The target is Coil containing protein, from unclassified Zobellviridae.

Target sequence: MSELSELKLRVDEVRNGADTDLPDNLLPVTSPVWIRYNGSTNTILDSHGVSSLIDIGTGLHDVTFTTDFATADYVVVPSGGTSLNRDVNATITNVGSMRLSAYITSTGAAVDITNNHAVIFGGQ

Starting minibinder sequence: SFEEMMEKVLKAFEKASPEEKPNLLLVLLAAYLLSGRFDENAEKEIEKLEKEVPPKEVEKIIEKVLEAAEEIAKKQ

Predicted starting complex, target first:
């Protein structure tokens, strides 16, 4: 069994054990919210379900959603920059917004990253 | 649509520098797996793209996807 097949089984087991309200046959009509952005120029490069990107400061950006999530229990998978010593964290602010924090992993210092992504999963 | 989003990310991956490919692979894998859309065709596509990403980065991607899956489960 491939590493990816094993990952799929583990993820499916975790998700199904969560007893989600969304049946599998309705997933094609529910698209994840996502954003690709440049944190140095404070620009959205591409997105789905996002209304704005707001510069808060070095490495800090607020993202607002076109449609609020039903609850603030949505999940964010952020990523940023190159694989070298950079990452992005997400903090859920409320049903309509989140904060993305880009940083240098070795020091924790805030940094602007030029090519970042976040994918958000939740019911709207 | 999900399909339109995935096409955009796949095209971005094809054009991306080696330093950018791991982050785009994370987006692709998370989107397929966490939405429940990781079928045989998706697996074959991801396997091809995985070869363009260093194995150490693939390990980090897998860990991030598992952490997100666990968070989804906890918040349900």
């Amino acid at each position: 069994m491939s590493e990816l097949s094993e990952l799929k089984l583990r993820v499916d087991e975790v998700r199904n054990g969560a007893d989600t309200d969304l049946p599998d046959n309705l997933l094609p009509v529910t698209s994840p919210v996502w954003i690709r952005y440049n944190g140095s120029t404070n620009t959205i490069l591409d997105s789905h379900g996002v209304s704005s990107l707001i510069d808060i400061g070095t490495g800090l950006h607020d993202v607002t959603f076109t449609t609020d999530f039903a609850t603030a229990d949505y999940v964010v998978v952020p990523s940023g920059g190159t694989s070298l010593n950079r990452d992005v964290n997400a903090t859920i602010t409320n049903v309509g917004s989140m904060r993305l924090s880009a940083y240098i992993t070795s020091t924790g210092a805030a940094v602007d990253i030029t090519n970042n992504h976040a994918v958000i999963f939740g019911g709207q | 649509s999900f399909e339109e989003m995935m096409e955009k990310v796949l095209k971005a991956f094809e054009k991306a520098s080696p330093e950018e490919k791991p982050n785009l692979l994370l987006v692709l894998l998370a989107a397929y797996l966490l939405s429940g859309r990781f079928d045989e065709n998706a697996e074959k596509e991801i396997e091809k793209l995985e070869k363009e990403v260093p194995p150490k980065e693939v390990e980090k991607i897998i860990e991030k996807v598992l952490e997100a899956a666990e968070e989804i489960a906890k918040k349900q």

All structures and binding outcomes here are computed predictions, and none has been checked by experiment.

How does F2W/N23L alter the way the binder recognises the target? Predicted recognition worsens sharply. In the starting design, binder F2 lies against target P32 and hydrogen bonds through its backbone to target S31, while binder N23 bonds to the backbone of target G80 and G81. The variant cannot be placed reliably. Leucine cannot make those side-chain bonds, though the bulkier tryptophan may share the blame.

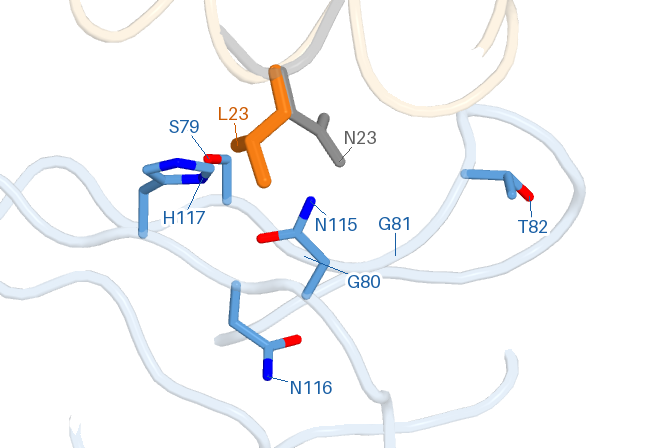
N23L overlaid on the earlier pose near target S79, G80 and G81, with the old side chain gray, the new one orange and target residues blue. Each close-up shows one of several predicted models, with close polar atoms joined by dashes; the discussion ignores those that don't recur across predictions.

How does E7A look for binding? Unremarkable, with predicted binding about the same. Neither side chain keeps a steady hold on the target from this position in the binder's first helix. Elsewhere, binder E57 loses its hydrogen bond to target S83. The starting design remains the parent sequence.

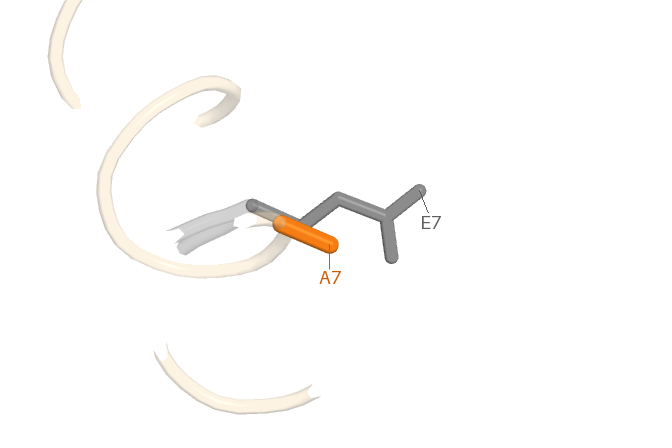
E7A, with no target residue near enough to be drawn.

Is A31S/I62K tolerated without loss of affinity? Yes, and predicted affinity even improves, so this becomes the parent sequence. In the binder's fourth helix, K62 keeps the contact I62 had with target L7, adds target L4 and forms a salt bridge with target E3. Binder E50 also no longer crowds that like-charged glutamate. Binder position 31, in the second helix, only grazes the target before and after. Lysine plausibly suits a leucine patch with an acidic edge, but neither change is tested alone.

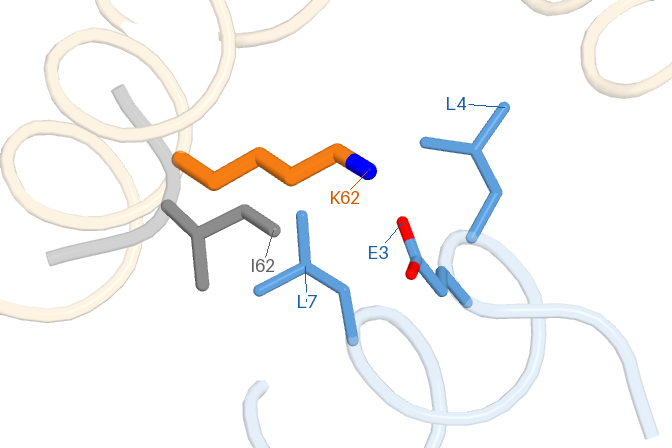
I62K beside target E3, L4 and L7.

Is K8L/R37V a gain-of-affinity pair? No, it greatly reduces predicted affinity and leaves no dependable model of the complex. Binder K8, in the first helix, forms a salt bridge with target D46 that leucine cannot make. Binder R37 sits in a loop without lasting target contact, so the lost lysine is the likelier cause.

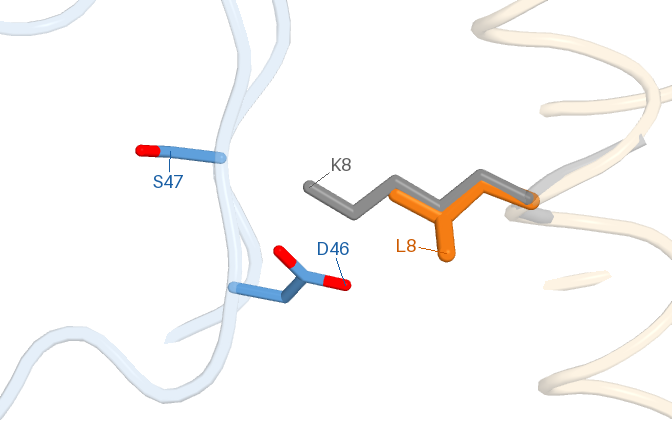
K8L overlaid on the earlier pose beside target D46 and S47.

Would K75V disrupt binding to the target? Yes, binding is predicted to weaken. Near the end of the fourth helix, binder K75 rests on target D73 and hydrogen bonds to the backbone of target Y74. Valine keeps the first contact but has no side-chain donor for the second, which probably explains the decline.

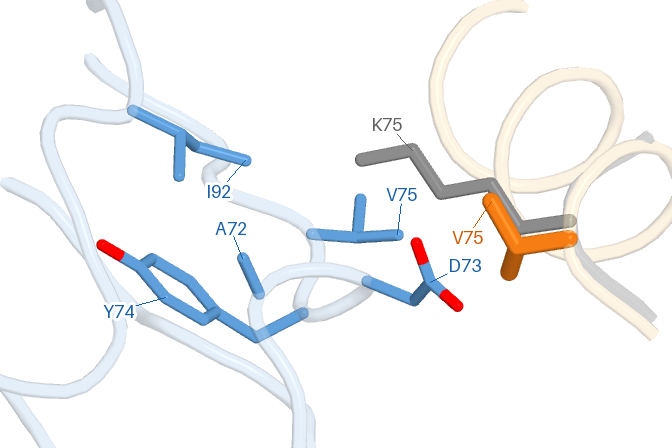
K75V among target D73, Y74 and V75.

Does E57Q leave binding unchanged? No, modelled binding goes down. Binder E57, in the fourth helix, only brushes target S83 and L84 in the parent sequence, whereas glutamine settles against L84. The change removes a negative charge, but the contacts do not explain the loss.

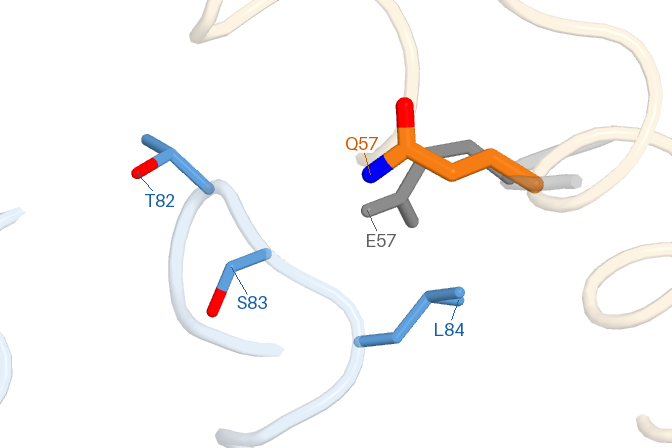
E57Q near target T82, S83 and L84.

How does E20D/R37A affect recognition of the target? Predicted recognition is essentially unchanged, and the pair is not kept. In the binder's second helix, D20 retains the contact E20 had with target N115, adding a hydrogen bond to it and a salt bridge to target R36. Binder position 37 stays disengaged. New polar contacts need not bring a net gain, perhaps because they replace interactions with water.

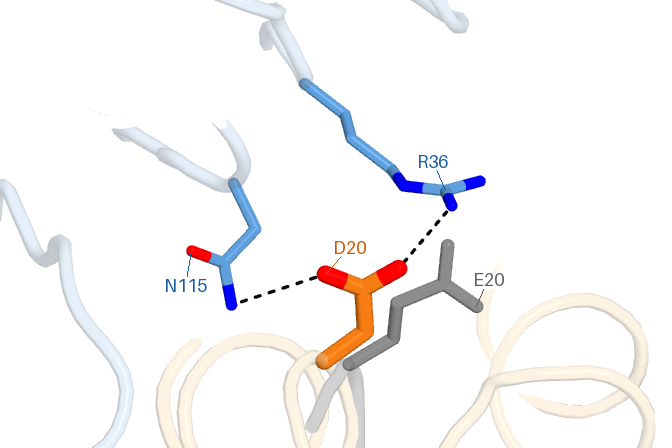
E20D with target R36 and N115.

Can the binder take K64L without losing affinity? No, much of the predicted affinity is lost. Binder K64, in the fourth helix, forms a salt bridge with target D87, and with leucine there the binder finds no convincing placement. Because this change comes alone, it suggests that the charge pair is an important anchor.

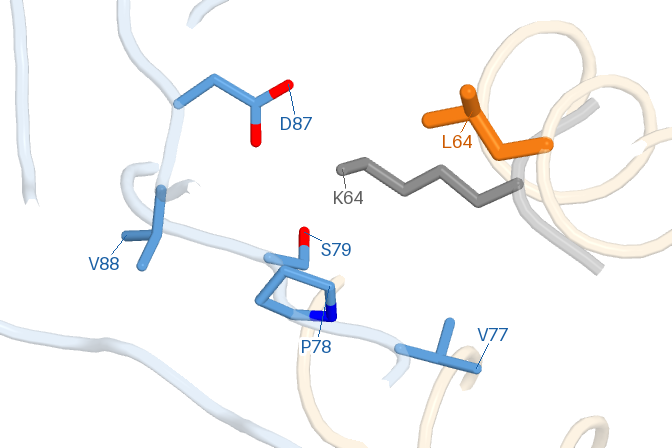
K64L overlaid on the earlier pose near target V77, S79 and D87.

Is E19L a gain-of-affinity substitution? No, it lowers computed affinity. This residue in the binder's second helix leans on target T82 as either glutamate or leucine, so the contacts offer no clear reason. A greasy side chain may simply be less suited to this polar target loop.

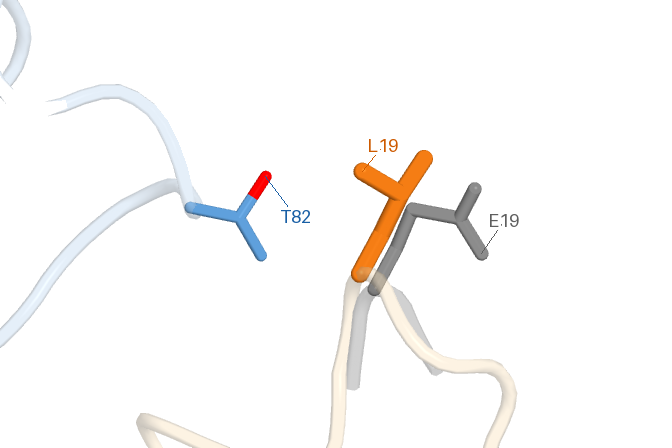
E19L next to target T82.

Would L29P/K62F disturb binding? Yes, the predicted disruption is severe, with no trustworthy bound arrangement. Binder L29 only skims target L4 and L7, but proline could distort the second helix around it. Phenylalanine at binder position 62 gives up the charge that pairs with target E3. Either change could be responsible.

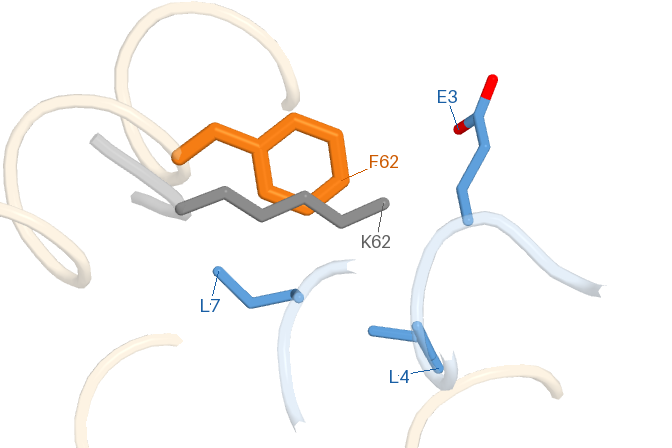
K62F overlaid on the earlier pose beside target E3, L4 and L7.

Does binding stay the same with K60Y? No, it is expected to fall. Binder K60, in the fourth helix, scarcely reaches target S83, while tyrosine hydrogen bonds to target D87. That new bond does not account for the result, although tyrosine might interfere with binder K64, which uses the same aspartate.

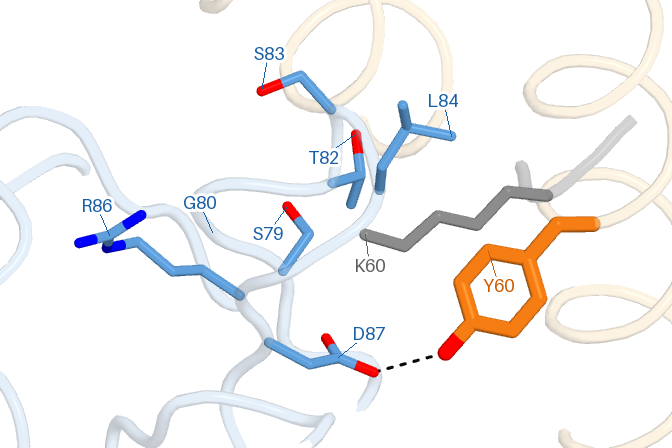
K60Y near target S83, R86 and D87.

What does N23D do to recognition of the target? Predicted recognition improves greatly, and N23D joins A31S/I62K in the parent sequence. Going into this step, binder N23 in the second helix simply rests on target S79. Aspartate hydrogen bonds to target S79 and T82 and to the backbone of G80, G81 and T82. Nearby, binder P22 takes over from E19 in lying against target T82, and the E19 backbone bonds to target S83. The loop's hydroxyls and backbone amides probably form a cradle of donors that suits a carboxylate better than a neutral amide.

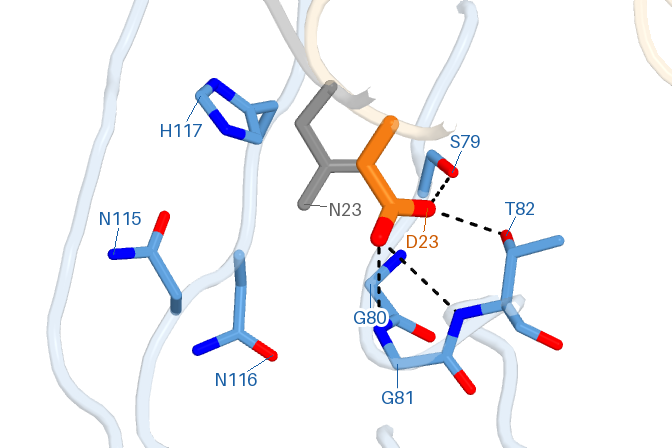
N23D with target S79, G80, G81 and T82.

Is K8I/Q76A tolerated with affinity intact? No, predicted affinity drops steeply, and the binder's position becomes uncertain. Binder K8 now lies against target W34, pairs with target D46 and hydrogen bonds to the backbone of target S47. Isoleucine can supply neither polar interaction. The binder's terminal Q76 hardly meets target R15, so suspicion again falls on position 8, though it is not changed alone.

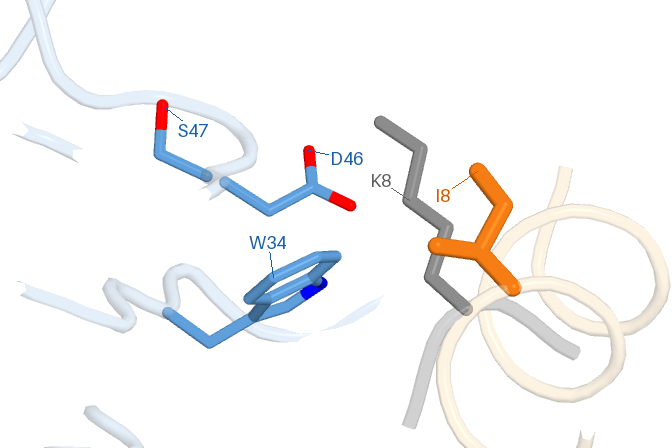
K8I beside target W34, D46 and S47.

Does A30V/L66E bring a gain in affinity? No, modelled affinity is far lower, and no reliable complex emerges. Binder A30, in the second helix, sits against target F121, where valine may be too large. Binder L66, in the fourth, covers target L7, R10 and V11, so glutamate would put a charge on a largely nonpolar patch. The two effects cannot be separated here.

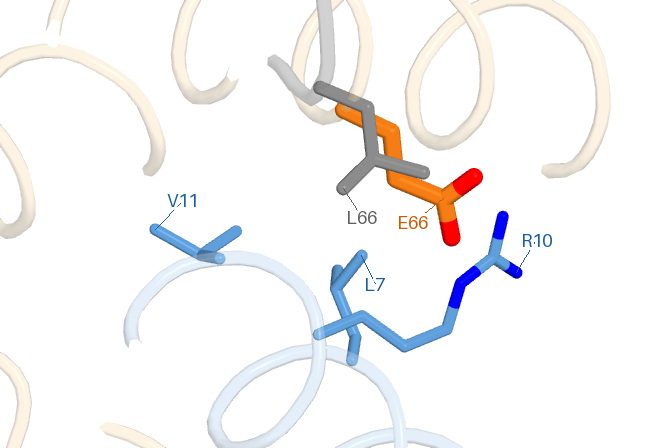
L66E overlaid on the earlier pose near target L7, R10 and V11.

Would S35T upset binding to the target? Yes, predicted binding suffers badly. Binder S35, in the second helix, lightly touches target R15, L27, P28, P32 and F121, while threonine presses on P32 and F121. Elsewhere, binder D23 loses its bond to target G80, and binder P22 and E57 lose contacts with the same loop. The added methyl group may be enough to nudge the binder out of register.

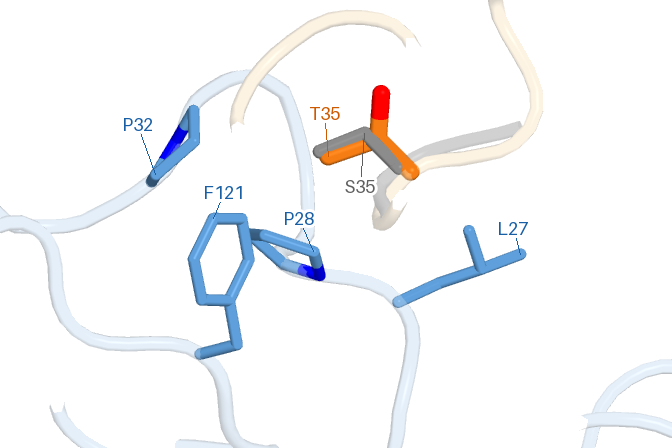
S35T among target L27, P28, P32 and F121.

Does L33E/S35T leave binding as it was? No, computed binding falls a long way. Binder L33, in the second helix, lies on target L7 and K8, whereas glutamate meets target V11 and bonds through its backbone to target R15. Binder T35 again presses on target F121. Since S35T is very damaging by itself, the cost of L33E is unclear.

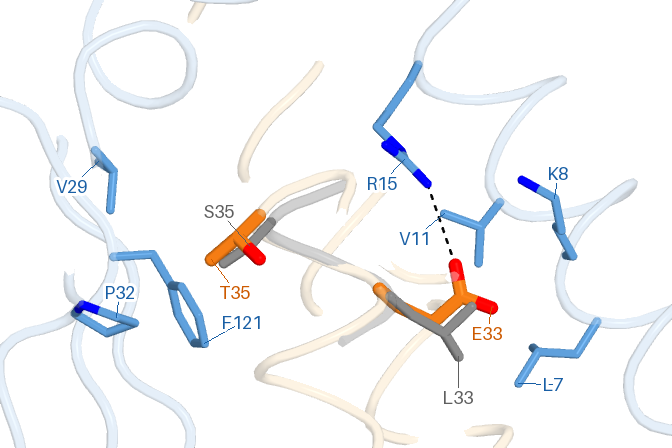
L33E/S35T near target L7, K8, V11, R15 and F121.

How does S35T/K62F alter recognition? It is predicted to be much poorer. Binder F62 spreads over target E3, L4 and L7 but lacks the lysine's salt bridge, and binder T35 bears on target P32 and F121. Binder K8 also stops lying against target W34 and D46. The threonine could account for the decline without help from the phenylalanine.

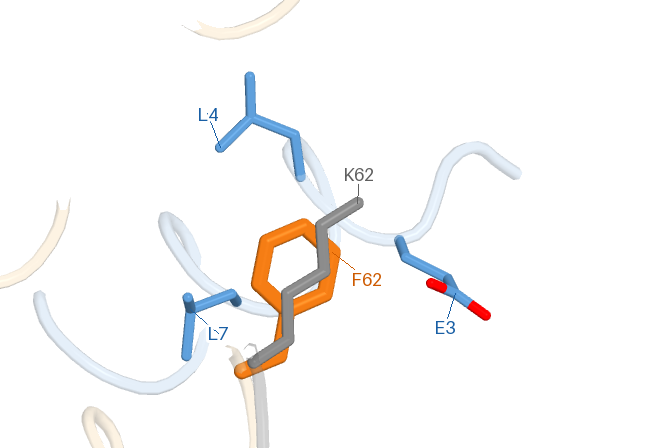
K62F with target E3, L4 and L7.

How does L66Y/A69V look for binding? Poor; predicted binding deteriorates markedly. In the binder's fourth helix, Y66 keeps the leucine's contacts with target L7 and R10 but loses V11. Binder V69 sits on target R10 and V11, where alanine made only glancing contact with that helix. Both side chains grow, so they may overfill the space between the helices.

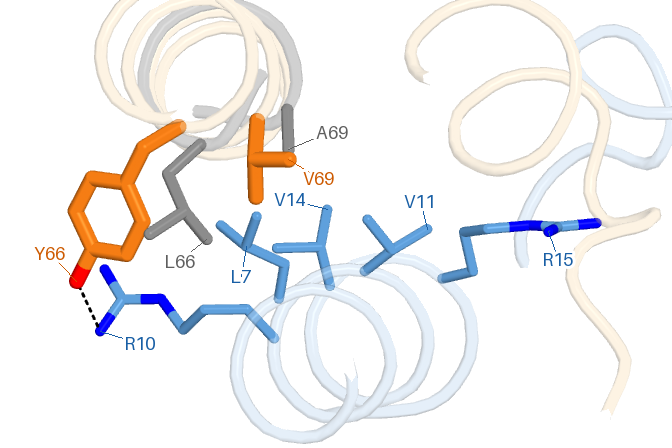
L66Y/A69V against target L7, R10, V11 and V14.

The best design overall carries A31S/I62K and N23D, and is predicted to bind far better than the start, with a confidently modelled interface.

Final sequence: SFEEMMEKVLKAFEKASPEEKPDLLLVLLASYLLSGRFDENAEKEIEKLEKEVPPKEVEKIKEKVLEAAEEIAKKQ

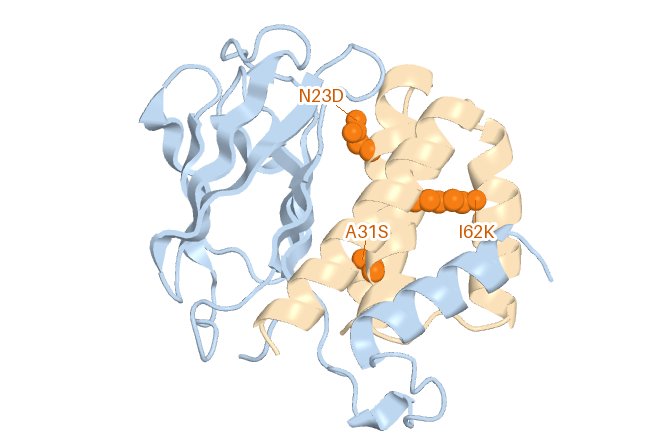
The whole final complex, with the target pale blue, the binder pale orange and the side chains changed by N23D, A31S and I62K as orange spheres.

What does this target want from a binder? Most clearly, the predictions favor aspartate at binder position 23, accepting hydrogen bonds from target S79 through T82. They also favor lysines facing the target's acids: binder K64 with D87 and, on the evidence of paired changes, K8 with D46 and K62 with E3. Binder K75, which reaches the target backbone, is preferred to valine, and binder E19, E57 and K60 each outperform the replacement tried.

The modelled nonpolar contacts come from binder F2, M5 and V9 around target P32 and W34, binder A30 and L34 on target F121, and binder L33, F38, I46 and L66 along the target helix from L4 to V11. The predictions favor keeping serine at binder position 35 and, less certainly, leucine at 66 and alanine at 30 and 69. They argue against adding bulk at those sites or trading the interface lysines for hydrophobic side chains.